# Mutational analysis of a nanobody designed against the toxin RelE

The target was the addiction module toxin RelE from Collinsella sp. AM13-34, or possibly one domain of it. Its binding site combined an N-terminal loop, the strand that follows it and an adjacent helical face. All structures and binding effects described here were computed, and would need confirmation by experiment.

Target sequence: MSVARFKVEFYDKTAEKEYLSLDGSVRAMVDKGIARLALRADEIGKPLSGLLAGCRELKFRTDGIRVIYRIRDGYFTCWFVG

Starting nanobody: QVQLVESGGGLVQAGDSLRLSCAASGRGFIPLGMGWFRQALGKEREFVAVINYYDDSTYYTDSVKGRFTISRDNAKNTVYLQMNSLKPEDTAVYYCARLFLLDDDGNPSGIVVDYWGQGTQVTVSS

In the starting model, the binder's CDR1 residues Phe29, Ile30 and Leu32 covered a hydrophobic patch around target Phe10, Tyr19 and Leu20. From CDR3, Phe100 and Leu102 met the helix bearing target Ala35, while the backbone of binder Pro108, Ile111 and Val113 paired with the target's N-terminus.

## Leu32→Tyr + Tyr54→Val + Ile111→Thr

With Leu32→Tyr + Tyr54→Val + Ile111→Thr, binding was predicted to be poorer than for the starting design. Binder Leu32 had rested against target Tyr19 and Asp31, Tyr54 had hydrogen-bonded to the backbone of target Gly24, and Ile111 had touched target Met1. Valine cannot supply that hydrogen bond, but the variant had no reliable pose in which to examine the consequences.

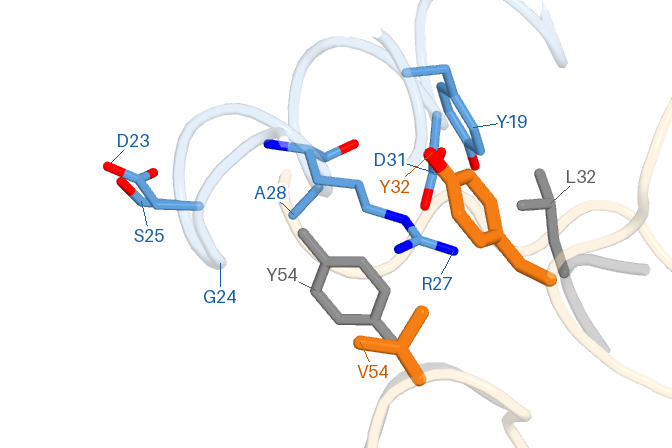
Leu32→Tyr + Tyr54→Val overlaid on the earlier pose, with old side chains gray, new ones orange, and target residues including Tyr19, Gly24 and Asp31 blue. Only one of the repeated predictions is pictured each time, with dashes for its possible hydrogen bonds; the discussion ignores those that don't recur across predictions.

## Leu32→Gly + Tyr54→Glu + Pro108→Phe

Against the target, the Leu32→Gly + Tyr54→Glu + Pro108→Phe variant performed worse in prediction than the starting design. Its placement was uncertain. Glycine removed the side chain that had met target Tyr19, glutamate brought negative charge toward target Asp23, and losing proline may have loosened the backbone bonded to target Met1.

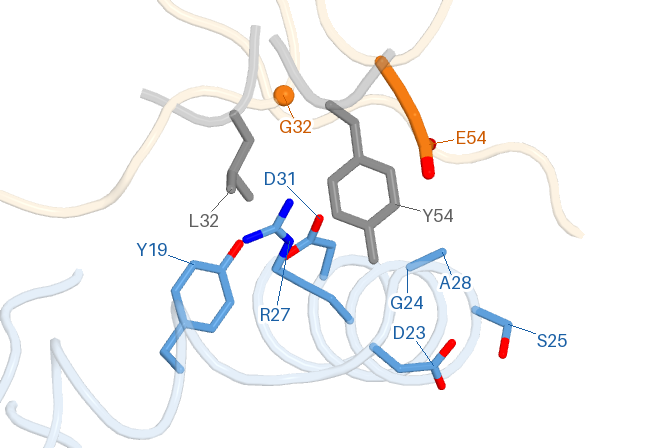
Tyr54→Glu + Leu32→Gly, with target Tyr19, Asp23, Arg27 and Asp31.

## Phe29→Val + Ile111→Val

The Phe29→Val + Ile111→Val variant was expected to bind worse than the starting design. Binder Phe29 had nestled among target Val8, Phe10, Tyr19 and Ile34, and Ile111 against target Met1. The shorter valines plausibly covered less of this nonpolar surface, although their contacts could not be established.

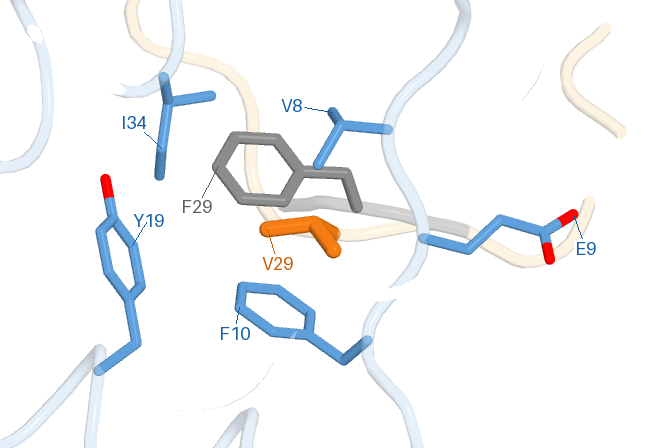
Phe29→Val overlaid on the earlier pose, with target Val8, Phe10, Tyr19 and Ile34.

## Ile30→Thr + Phe100→Leu

The binder with Ile30→Thr + Phe100→Leu was a stronger predicted hit than the starting design, and both mutations were carried forward. Binder position 30 left target Leu20 for Phe10, and the new threonine hydrogen-bonded to target Glu16, suiting a spot where nonpolar surface meets an acid. Binder Leu100 kept target Val8 and Ala35 but gave up Ile34 and Ala38.

The interface also rearranged: binder Phe29 withdrew from target Val8, Phe10 and Tyr19, while binder Arg98 and Asp114 gained hydrogen bonds to the Val8 backbone. The polar gains may have outweighed the lost packing, though neither mutation could be credited alone.

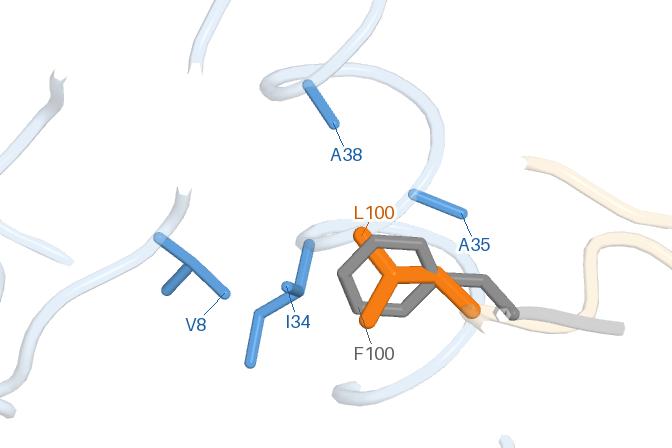
Phe100→Leu, with target Val8, Ile34, Ala35 and Ala38.

## Thr30→Val + Ser109→Gly + Ile111→Leu

Under Thr30→Val + Ser109→Gly + Ile111→Leu, computed affinity fell far below that of the best design so far. No dependable pose emerged. Valine lacked the hydroxyl for bonding to target Glu16, but the other mutations, beside target Met1 and Ser2, could equally have been responsible.

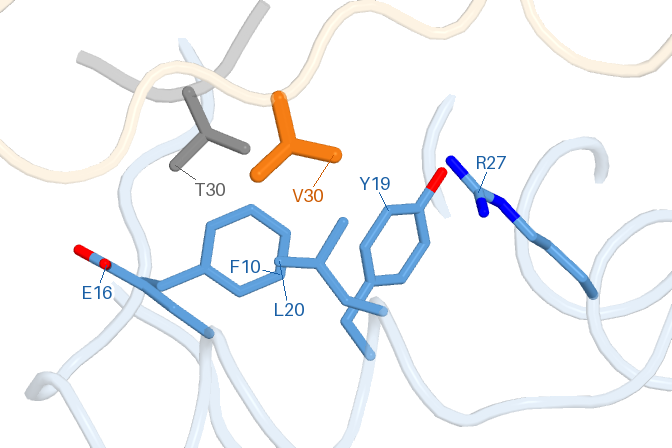
Thr30→Val, with target Phe10, Glu16, Tyr19 and Leu20.

## Ser109→Gly + Ile111→Leu

When only Ser109→Gly + Ile111→Leu was introduced, predicted binding was much poorer than for the best design so far. This pair therefore sufficed for a large loss, again without a clear pose. Binder Ser109 had only grazed target Met1, and Ile111 had bonded to target Ser2 through its backbone, suggesting a disturbance of loop shape.

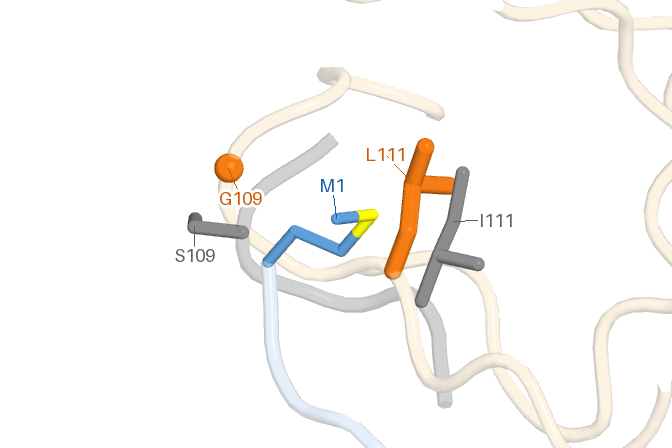
Ile111→Leu + Ser109→Gly, with target Met1.

## Thr30→Tyr + Leu32→Glu

The Thr30→Tyr + Leu32→Glu variant performed far worse in the calculations than the best design so far. Both original binder residues had leaned on target Phe10, and Leu32 also on target Tyr19. A bulky ring and a carboxylate probably suited this patch poorly, though the new geometry remained unresolved.

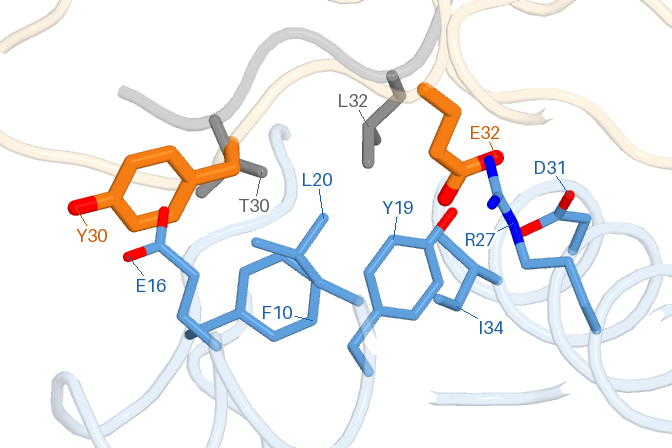
Thr30→Tyr + Leu32→Glu overlaid on the earlier pose, with target Phe10, Glu16 and Tyr19.

## Phe29→Arg + Tyr53→Phe

The Phe29→Arg + Tyr53→Phe variant was expected to bind far worse than the best design so far. Binder Phe29 had by then only brushed target Glu16, while binder Tyr53 lay against target Leu20. With no trustworthy pose for the variant, these modest contacts left the size of the loss unexplained.

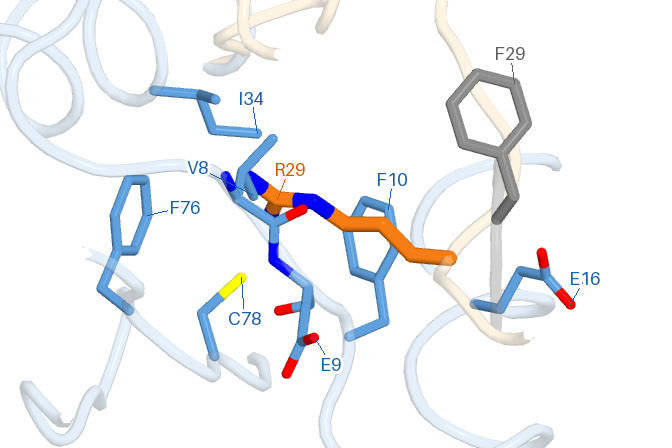
Phe29→Arg overlaid on the earlier pose, with target Val8, Phe10 and Glu16.

## Tyr54→Phe + Ile111→Leu + Tyr115→Arg

The binder with Tyr54→Phe + Ile111→Leu + Tyr115→Arg was a much weaker predicted hit than the best design so far. It could not be placed reliably. Binder Tyr54 and Tyr115 had lain against target Arg27 and Lys7, respectively. Aromatic rings complement such basic side chains, whereas the new arginine may have repelled the lysine.

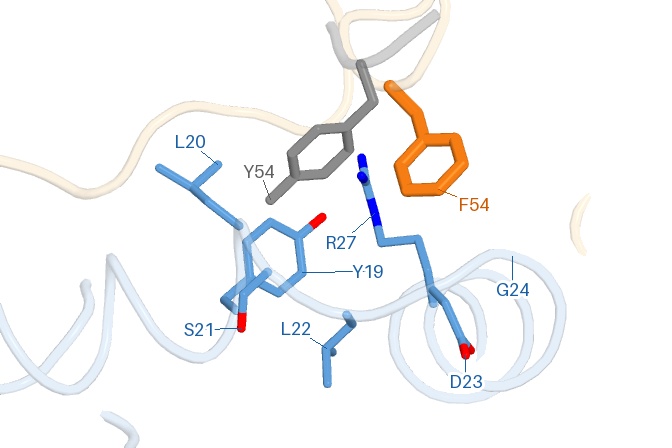
Tyr54→Phe overlaid on the earlier pose, with target Asp23, Gly24 and Arg27.

## Phe29→Tyr + Arg98→Val

Under Phe29→Tyr + Arg98→Val, modelled affinity dropped steeply from the best design so far. Tyrosine added a hydroxyl to a marginal contact, while valine could not reproduce the hydrogen bond from binder Arg98 to the backbone of target Val8. That loss was a plausible cause, although the pose was uncertain.

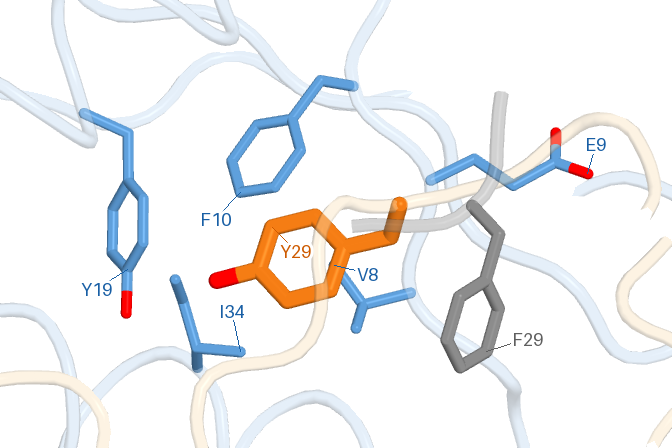
Phe29→Tyr overlaid on the earlier pose, with target Val8, Phe10 and Tyr19.

## Thr30→Val + Leu102→Pro + Val112→Thr

With Thr30→Val + Leu102→Pro + Val112→Thr, binding was predicted to be far poorer than for the best design so far. Binder Leu102 had contacted target Ala35, and binder Val112 target Ala4 and Leu39. No convincing complex was obtained, but proline may have distorted CDR3, and threonine put a polar group where the partners were nonpolar.

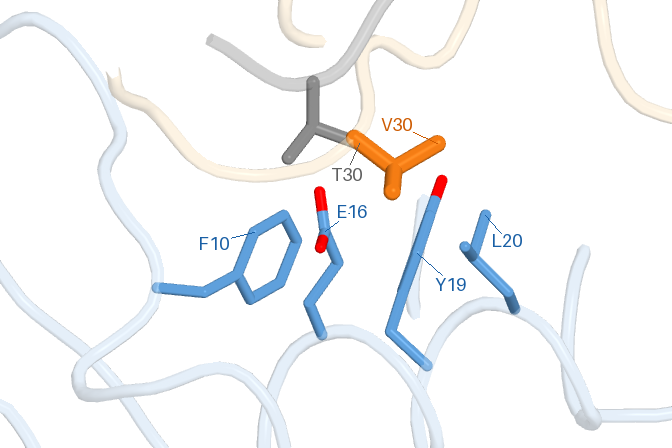
Thr30→Val overlaid on the earlier pose, with target Phe10, Glu16, Tyr19 and Leu20.

## Tyr53→Ser + Ser109→Asn

Against the target, the Tyr53→Ser + Ser109→Asn variant performed far worse in prediction than the best design so far. Its binding geometry was undetermined. Serine was probably too small to replace the ring against target Leu20, and asparagine may have altered the loop near target Met1.

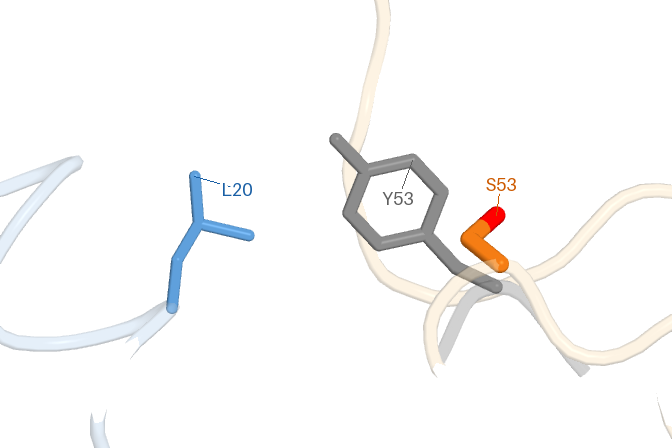
Tyr53→Ser, with target Leu20.

## Leu32→Ile + Leu100→Phe + Ser109→Gly

The Leu32→Ile + Leu100→Phe + Ser109→Gly variant was expected to bind worse than the best design so far. Binder Ile32 kept target Tyr19 but lost Phe10. The restored binder Phe100 regained target Ile34, yet binder Asp114 lost its hydrogen bond to the target Val8 backbone. Added packing apparently did not compensate for these losses.

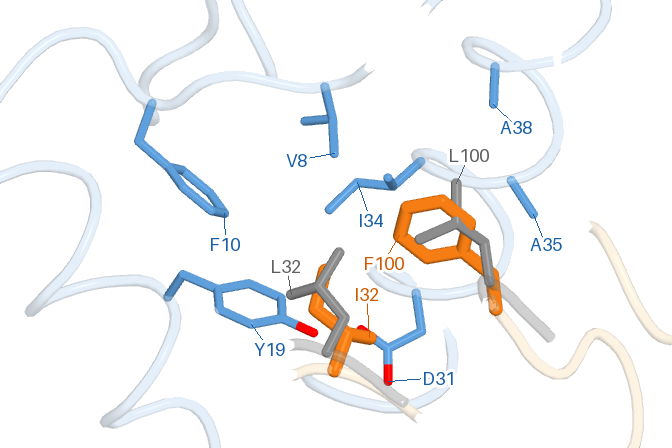
Leu100→Phe + Leu32→Ile, with target Val8, Phe10, Tyr19 and Ile34.

## Leu32→Ile + Leu101→Gly

The binder with Leu32→Ile + Leu101→Gly was a far weaker computed hit than the best design so far. Unlike the preceding Ile32 design, it lacked a credible pose. Binder Leu101 had only skimmed target Asp31, Lys32 and Ala35, so glycine may have acted by making CDR3 too flexible.

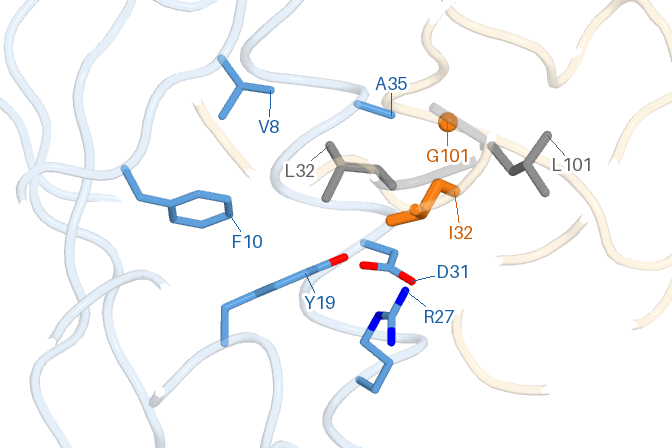
Leu32→Ile + Leu101→Gly overlaid on the earlier pose, with target Phe10, Tyr19, Asp31 and Ala35.

## Pro108→Glu + Ile111→Leu

Under Pro108→Glu + Ile111→Leu, predicted affinity fell sharply from the best design so far. The original residues had formed backbone hydrogen bonds with target Met1 and Ser2. Such pairing depends on loop conformation, which the rigid proline may have supported, although the variant's own contacts were unclear.

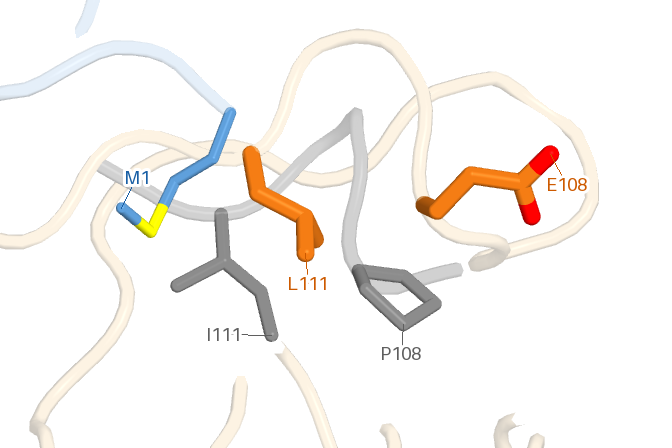
Ile111→Leu + Pro108→Glu, with target Met1.

## Gly33→Ala + Ser109→Gly + Ile111→Leu

With Gly33→Ala + Ser109→Gly + Ile111→Leu, binding was predicted to be better than for the best design so far, and all three mutations were kept. Binder Ala33 and Gly109 made no lasting target contact, and Leu111 preserved the backbone bond to target Ser2. Elsewhere, binder Leu32 reached target Ile34, and binder Leu102 reached target Arg36.

Because Ser109→Gly + Ile111→Leu alone had fared far worse on the same parent, Gly33→Ala accounted for the reversal. Its effect was presumably indirect, with the methyl group perhaps steadying CDR1 or its fit against CDR3.

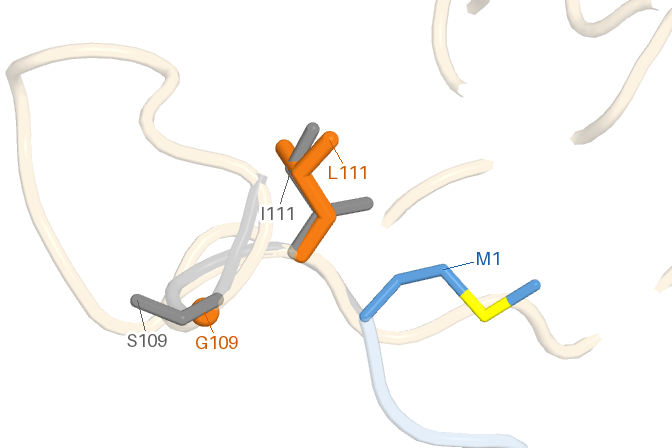
Ile111→Leu + Ser109→Gly, with target Met1.

## Thr30→Val + Gly106→Leu

The Thr30→Val + Gly106→Leu variant performed better in prediction than the best design so far, and replaced it. Binder Val30 gave up the hydrogen bond to target Glu16 but extended its packing from target Phe10 and Glu16 to Tyr19 and Leu20 as well. Binder Tyr54 gained a hydrogen bond to target Asp23.

Valine, similar to threonine in shape but nonpolar, plausibly suited this largely hydrophobic patch, and its earlier setbacks may have reflected the accompanying mutations. Binder Leu106 had no persistent target contact, although an indirect contribution could not be excluded.

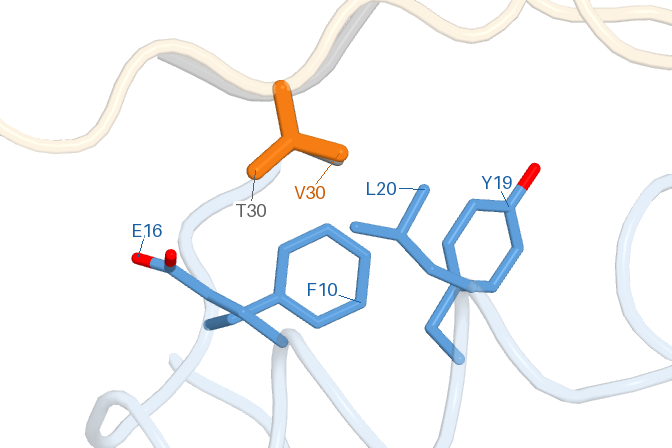
Thr30→Val, with target Phe10, Glu16, Tyr19 and Leu20.

## Leu32→Arg + Tyr53→Leu + Gly110→Asn

The Leu32→Arg + Tyr53→Leu + Gly110→Asn variant was expected to bind worse than the best design so far. Binder Arg32 formed a salt bridge with target Asp31, but abandoned target Tyr19 and Ile34 and approached the like-charged Arg27. Binder Val30 lost target Phe10 and Glu16 as binder Phe29 returned to the patch, while binder positions 53 and 110 remained uninvolved. Repulsion and disrupted packing probably outweighed the salt bridge.

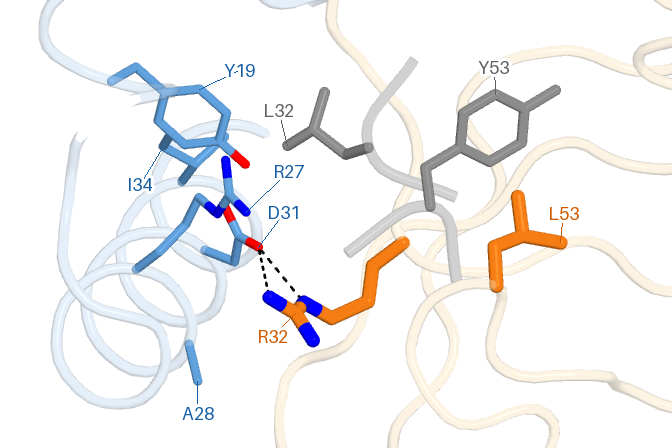
Leu32→Arg + Tyr53→Leu, with target Tyr19, Arg27, Asp31 and Ile34.

## Ile30→Val + Gly33→Ala + Phe100→Leu + Gly106→Leu + Ser109→Gly + Ile111→Leu

The best design overall carried these six mutations. Its interface was modelled with confidence, and it was predicted to bind far better than the starting nanobody.

Final sequence: QVQLVESGGGLVQAGDSLRLSCAASGRGFVPLAMGWFRQALGKEREFVAVINYYDDSTYYTDSVKGRFTISRDNAKNTVYLQMNSLKPEDTAVYYCARLLLLDDDLNPGGLVVDYWGQGTQVTVSS

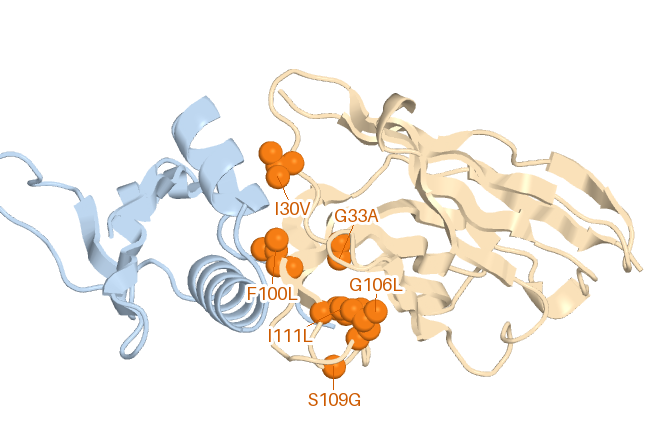
The whole final complex, with the target pale blue, the binder pale orange and side chains differing from the start as orange spheres.

The predictions favored aliphatic side chains on the target's hydrophobic surfaces: binder Val30 and Leu32 around target Tyr19, Leu100 and Leu102 around target Ala35, and Val112 against target Ala4 and Leu39. They also favored a CDR3 backbone paired with target Met1, Ser2 and Ala4, flanked by binder aromatics, with Phe37 and Trp116 on target Met1 and Tyr115 on target Lys7. Polar binder residues completed the interface: Tyr54 bonded to target Asp23 and Gly24, Arg98 and Asp114 to the target Val8 backbone, and Asp104 formed a salt bridge with target Lys32.

The predictions disfavored designs that placed charge at binder position 32, replaced Tyr54, Arg98 or Pro108, or put glycine at 101 or proline at 102, although none of these changes was tested alone. Gly109 with Leu111 was favored only alongside Ala33, suggesting that residues that support the loops deserve as much attention as those that touch the target.